# Designing a minibinder against a STAS domain protein

The target was a STAS domain protein from an unclassified Methanothrix.

Target sequence: MDIRESILGDVTVISISGRIDLTSVGELEARLNKAIDVSSMIVIDLEETAYISSSGLRVLLAGLKRLGRQNGHMRLAAPQLMVRNVLEISGLCNLFSIQRNLKEALDSLQAVGKIS

Starting binder sequence: NPNAPAPATPEEQKKMEEILAMVKDLDPDVYKVFSQAYEKMKKGEFTKKQIKEGITFHRNMAIDEAQ

The two are predicted to dock like this:
Amino acid sequence: MDIRESILGDVTVISISGRIDLTSVGELEARLNKAIDVSSMIVIDLEETAYISSSGLRVLLAGLKRLGRQNGHMRLAAPQLMVRNVLEISGLCNLFSIQRNLKEALDSLQAVGKIS
Amino acid sequence: NPNAPAPATPEEQKKMEEILAMVKDLDPDVYKVFSQAYEKMKKGEFTKKQIKEGITFHRNMAIDEAQ
């Protein structure tokens, strides 16, 4: 698993390559928590994410709830087939704001920033 | 046809109801969305393969939540 972080205006983009499983979920949790410490607008870019475990989704959900308490926002961008299937069959697609690609995720957050 | 949508069997429903009972007191948001997925399973909106995978995923997430 590889995690890359980019800052685009007020938005922090966390890009995850490979597999989010029991061996890598701790790094994801640490990096996500640090990003939320300093940013209220987070995009999780899943374009190169091949697999996510239940513990990985638990970490993302905890981040979403933390951002919600701070009036922040999270977007999941570009989930591929396996990750999309897990989100659908788990029902978690009804909690996350999921965008088809990174550009649409960023656009949706810039719209929120203009209104607030 | 395992790739065709089909309603969850009584055995599959019992497994999901046990999982929902585990989650209900732990996380109301997870309980709500798991319940929405369960309603789709009962209505036959998922394939048999999706139901099997979904039950496994819900059970594993409920176990993680309890820890």

All structures and binding outcomes described here were computed rather than measured.

## Around the target's Ile89 and Ser90

The first trial made the binder substitutions F46D/E53K. Phe46, in a loop, rested against the target's Glu88 and Ile89, while Glu53, in helix 3, grazed target Asn85 and Ile89. Predicted binding was greatly reduced, and no reliable bound arrangement emerged. Trading an aromatic ring for a carboxylate beside target Glu88 may have replaced packing with repulsion, although the charge reversal could also have contributed.

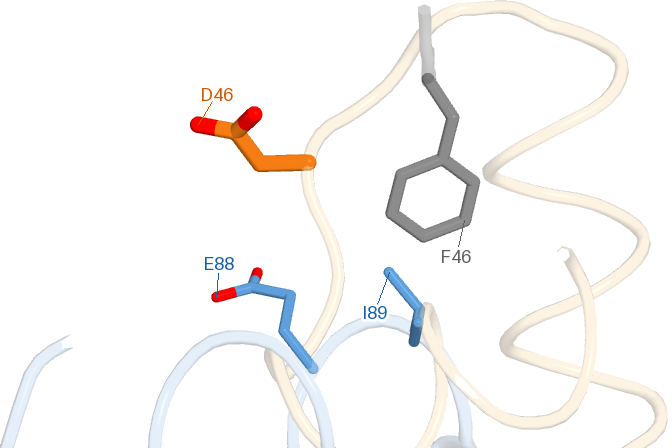
F46D overlaid on the earlier pose, with the old side chain gray, the new one orange, and target Glu88 and Ile89 blue. Throughout, dashed lines are the polar contacts of just the one model drawn; the description keeps to bonds found in a majority of the models.

Next came G54A in helix 3, where the glycine lightly touched target Ile89. Predicted binding was essentially unchanged, so the starting design remained the running best. The added methyl group packed against that isoleucine, apparently to little effect.

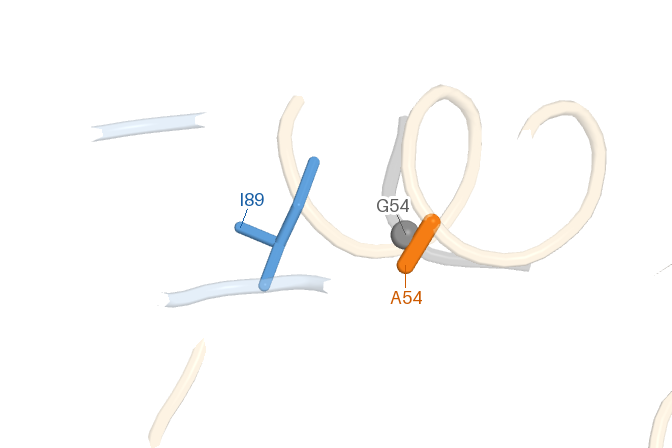
G54A beside target Ile89.

In K40N/F57N, Lys40 of helix 2 had only brushed target Glu88, whereas Phe57 of helix 3 had nestled among target Ser54, Leu57, Val86 and Ser90. The calculation strongly disfavored the pair and could not place the binder with confidence. A small polar amide was probably a poor replacement for the ring in this partly hydrophobic patch.

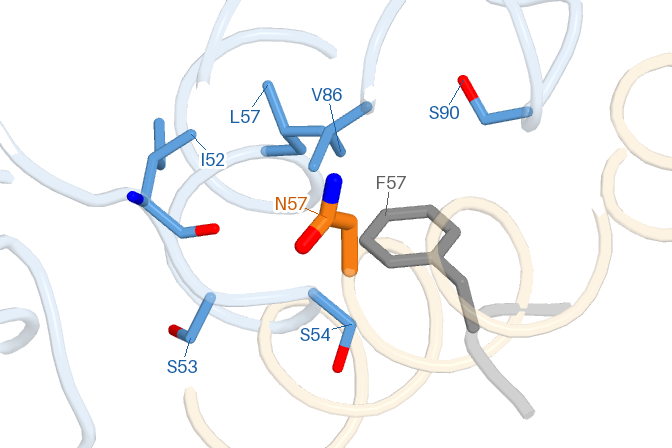
F57N overlaid on the earlier pose, with target Ile52, Ser53, Ser54, Leu57, Val86 and Ser90.

## The target's Gly91, Arg58 and Lys65

V33S/D64E altered Val33 in helix 2, which lay against target Gly91 and Leu95, and Asp64 in helix 3, which hydrogen-bonded to target Ser54. Predicted binding improved, and this became the running best. Ser33 hydrogen-bonded to the target's Gly91 backbone, kept the earlier packing and reached target Leu92. The longer Glu64 lay along target Ser55 and Arg58, forming a salt bridge with the arginine. Either polar interaction could have explained the gain.

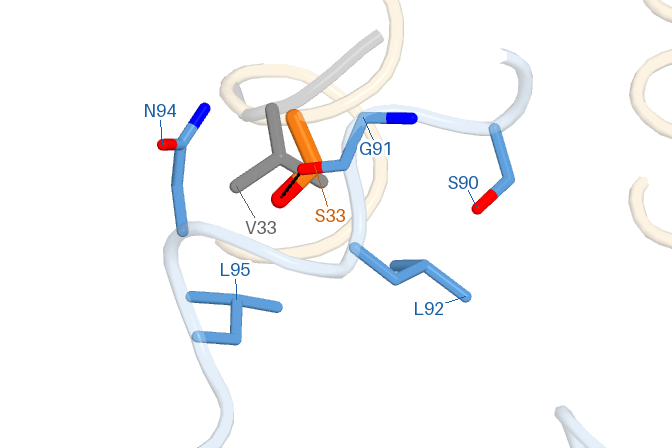
V33S among target Ser90, Gly91, Leu92, Asn94 and Leu95.

The following trial placed V30E/Q36R in helix 2. Val30 skimmed target Leu61 and Lys65, and Gln36 packed against and hydrogen-bonded to target Asn94. The variant was a much poorer predicted binder. Glu30 gained packing with target Leu61 and a salt bridge to Lys65, but Arg36 scarcely reached the asparagine, and binder Ser33 lost target Leu92. Those losses may have outweighed the new charge pair.

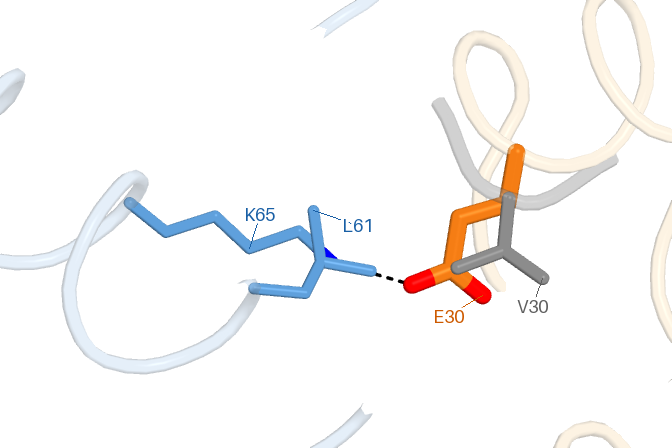
V30E beside target Leu61 and Lys65.

V30T/E65F changed the same valine together with Glu65, a helix 3 residue in faint contact with target Arg58. Predicted binding was sharply reduced, leaving no dependable model of the complex. Such slight original contacts did not explain so large an effect.

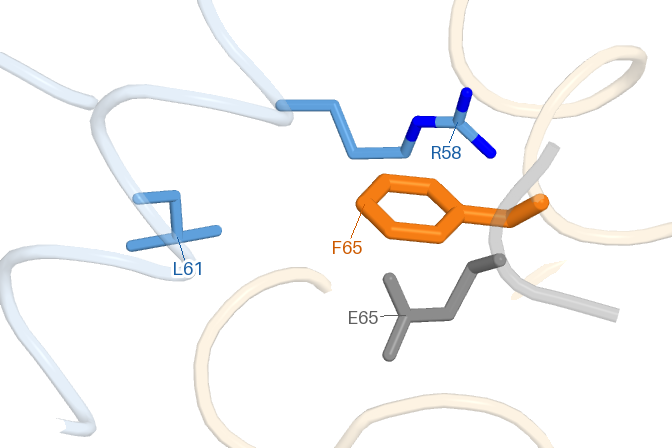
E65F near target Arg58 and Leu61.

V30F/M61A replaced Val30 again, along with Met61, which leaned from helix 3 onto target Ser54, Arg58 and Leu92. This was disfavored by the calculation. Phe30 packed against target Arg58 and Leu61, but Ala61 retained only a trace of contact with target Ser54. Among other shifts, binder Ser33 lost its backbone hydrogen bond. Added bulk at one position seemingly failed to compensate for its removal at the other.

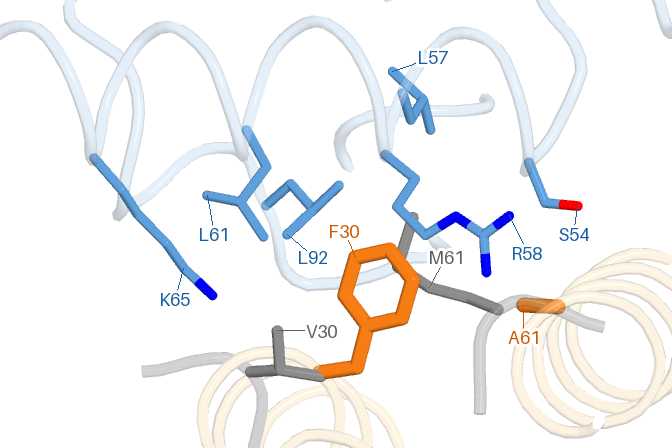
V30F/M61A with target Ser54, Leu57, Arg58, Leu61, Lys65 and Leu92.

## Polar contacts along the binder's helices

E53I/E64L put hydrophobic side chains in place of Glu53, on the fringe of target Asn85 and Ile89, and Glu64, the salt-bridge partner of target Arg58. Predicted binding was greatly reduced, and the binder's placement became uncertain. Leucine could not preserve the charge pairing, which was one plausible cause.

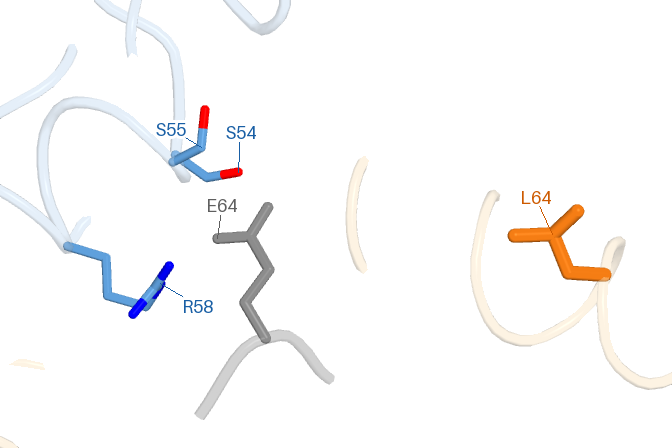
E64L overlaid on the earlier pose, with target Ser54, Ser55 and Arg58.

S33L/Q36S involved the helix 2 residues that hydrogen-bonded to the target's Gly91 backbone and to its Asn94. A far poorer predicted binder resulted, with no convincing bound geometry. Leucine lacked the hydroxyl and may have crowded the target backbone, while serine may have been too short to reach the asparagine.

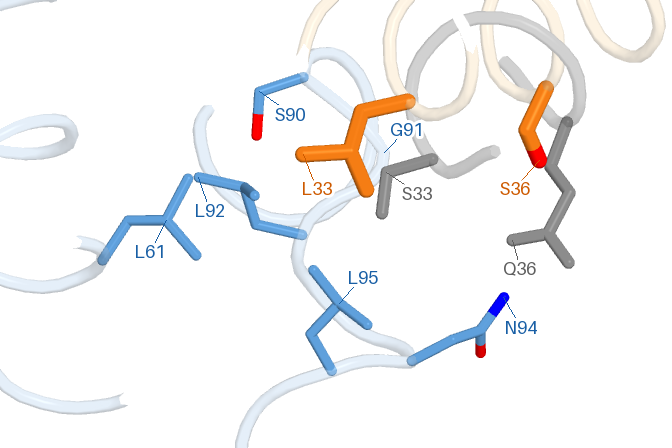
S33L/Q36S with target Leu61, Ser90, Gly91, Leu92, Asn94 and Leu95.

In F34T/Q50N, Phe34 of helix 2 had just grazed target Ser90, and Gln50 of helix 3 had hydrogen-bonded to target Asn85 while resting on Ile89. The pair was strongly disfavored by the calculation, and no clear pose was found. The shorter amide perhaps fell short of its partner, though removing the ring might also have disturbed the binder's own packing.

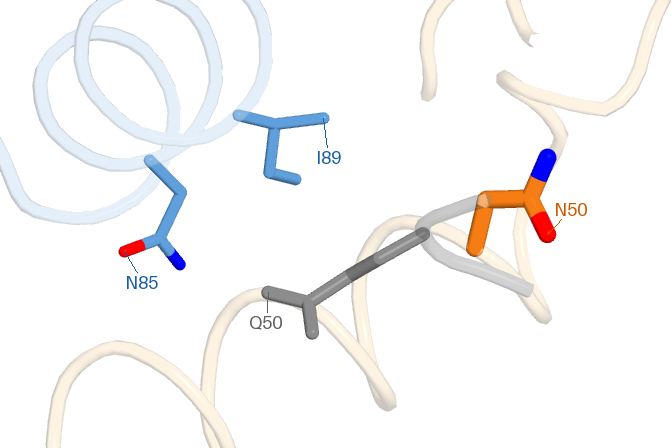
Q50N beside target Asn85 and Ile89.

## The patch between target Ser54 and Leu92

The running best still carried only V33S/D64E when M61F replaced the methionine lying against target Ser54, Arg58 and Leu92. The calculation favored this substitution, and it was carried forward. Phe61 kept the same partners, suggesting that a larger, more rigid side chain filled the space better. Elsewhere, gains included binder Phe34 meeting target Leu92 and binder Asp29 forming a salt bridge with target Lys65, while losses included the hydrogen bond from binder Ser33.

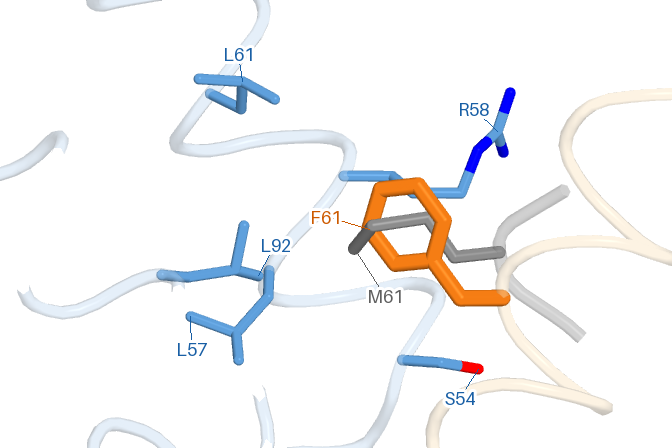
M61F among target Ser54, Leu57, Arg58, Leu61 and Leu92.

S33R/F57G followed. Ser33 sat against target Gly91, Leu92 and Leu95, and Phe57 spanned target Ser54, Leu57, Val86, Ser90 and Leu92. Predicted binding was severely reduced, with no trustworthy complex to inspect. Glycine probably left a cavity and weakened the helix, and arginine may have been too large for the serine's site.

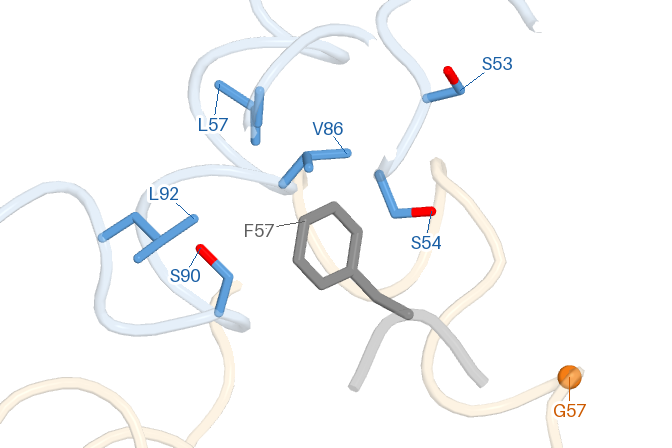
F57G overlaid on the earlier pose, with target Ser53, Ser54, Leu57, Val86, Ser90 and Leu92.

F61E/E64N exchanged the ring covering target Ser54, Arg58 and Leu92, along with Glu64, which now hydrogen-bonded to target Ser54 and the Ser55 backbone. This was a much poorer predicted binder, and its position was unresolved. A charge likely suited the leucine's surroundings badly, while asparagine offered less reach than glutamate.

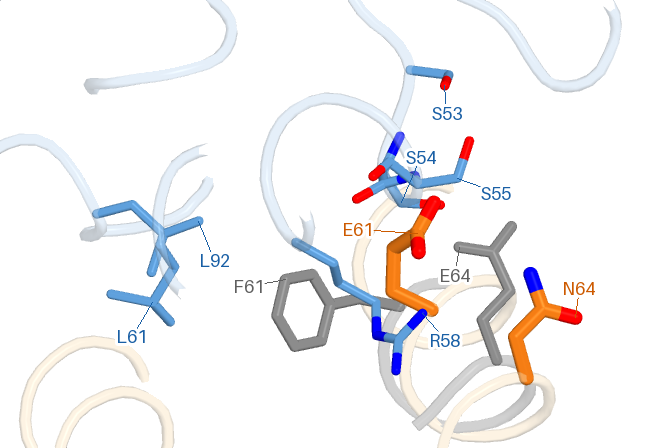
F61E/E64N overlaid on the earlier pose, with target Ser53, Ser54, Ser55, Arg58, Leu61 and Leu92.

Q50M/F61N replaced that same ring and the glutamine bonded to target Asn85. The calculation heavily disfavored the variant and gave it no settled placement. Methionine could not reproduce the amide's hydrogen bond, and asparagine offered little nonpolar surface, so either substitution might have been responsible.

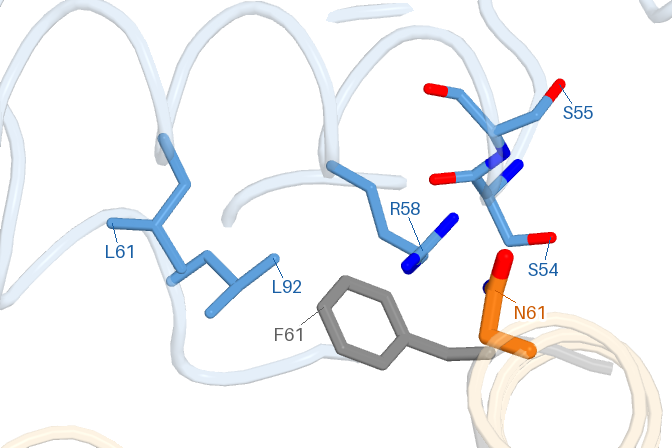
F61N overlaid on the earlier pose, with target Ser54, Ser55, Arg58, Leu61 and Leu92.

## Target Ser90 and the rim of the interface

P28A/H58I combined Pro28 in helix 2, which had no lasting target contact, with His58 in helix 3, which touched target Ser90 and hydrogen-bonded to its backbone. Predicted binding improved, and both substitutions joined the running best. Ala28 likewise made no persistent contact, and Ile58 kept the packing without the hydrogen bond. Binder Phe34 and Ala37 also settled against target Ser90, and binder Ser33 regained its bond to target Gly91. A snugger fit of helix 2 may have helped, though neither substitution was tested alone.

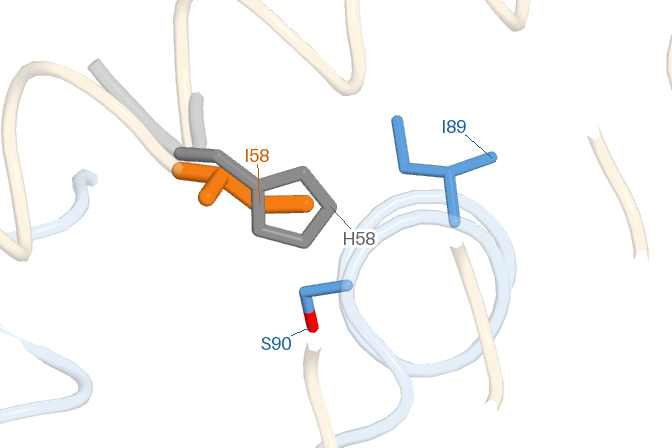
H58I beside target Ile89 and Ser90.

D27N/A37R changed Asp27, a loop residue salt-bridged to target Lys65, and the alanine now resting on target Ser90. Predicted binding was greatly reduced. Arg37 hydrogen-bonded to the target's Ile89 backbone and packed against its Ile89 and Gly91, but Asn27 hardly reached the lysine. Binder Asp29 also lost its salt bridge, and Ser33 its hydrogen bond. Lost charge pairing, or displacement of helix 2 by the bulky arginine, could have accounted for the result.

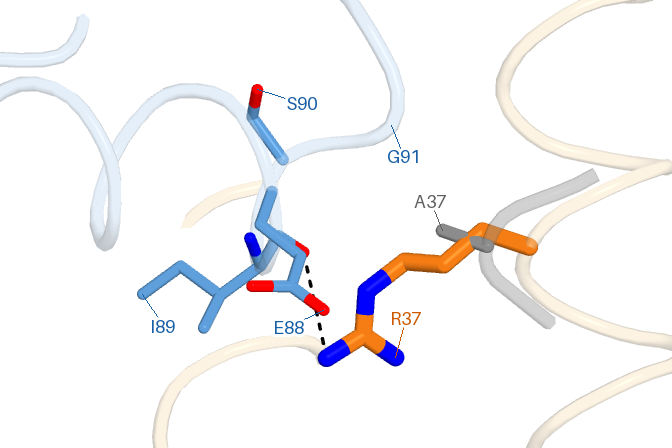
A37R with target Glu88, Ile89, Ser90 and Gly91.

G54A/N60R altered helix 3 residues that brushed target Ile89 and Ser54, respectively. Predicted binding stayed about the same, and the pair was not kept. Each new side chain packed against its neighbor on the target, while binder Phe46 lost contact with target Glu88. The extra peripheral packing apparently brought no net benefit.

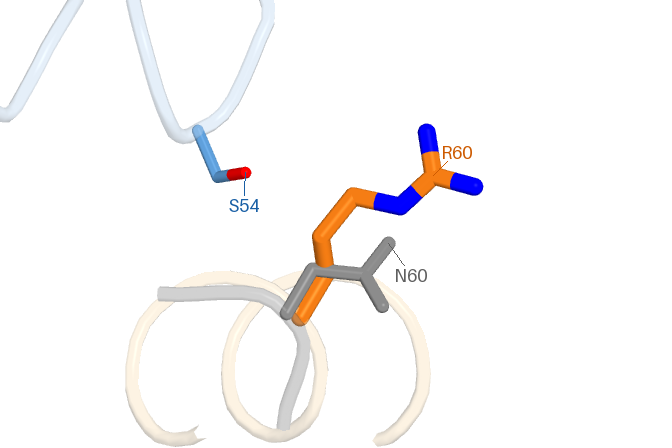
N60R beside target Ser54.

## The interface as a whole

The best design overall carried P28A/V33S/H58I/M61F/D64E. It was a far better predicted binder than the starting design, with a confidently modelled interface.

Final binder sequence: NPNAPAPATPEEQKKMEEILAMVKDLDADVYKSFSQAYEKMKKGEFTKKQIKEGITFIRNFAIEEAQ

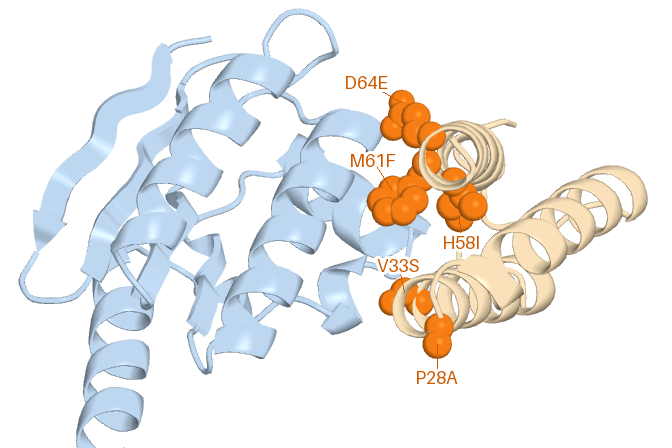
The final complex, with the target pale blue, the binder pale orange, and side chains that differ from the start as orange spheres.

The predictions favored an aromatic center, with binder Phe57 and Phe61 covering the target surface around Ser54, Leu57, Val86 and Leu92. M61F was the only improvement traced to a single substitution. Beside this center, the preferred design held Phe34, Ala37 and Ile58 against target Ser90, and Phe46 against target Glu88 and Ile89.

Around that packing, the predictions favored polar side chains of suitable length: a small Ser33 at the target's Gly91 backbone, Gln36 and Gln50 reaching target Asn94 and Asn85, and Glu64 at target Ser54 and Ser55. Acidic residues met the target's positive charges, with binder Asp27 and Asp29 at target Lys65 and binder Glu65 at target Arg58.

The calculation disfavored variants that put small or polar residues at binder positions 46, 57 or 61, added bulk at 33 or 37, neutralized 27 or 64, or replaced Val30 or the interface glutamines. All of these warnings came from paired substitutions, so individual blame remained uncertain. Across the series, new contacts alone were no guarantee of better predicted binding.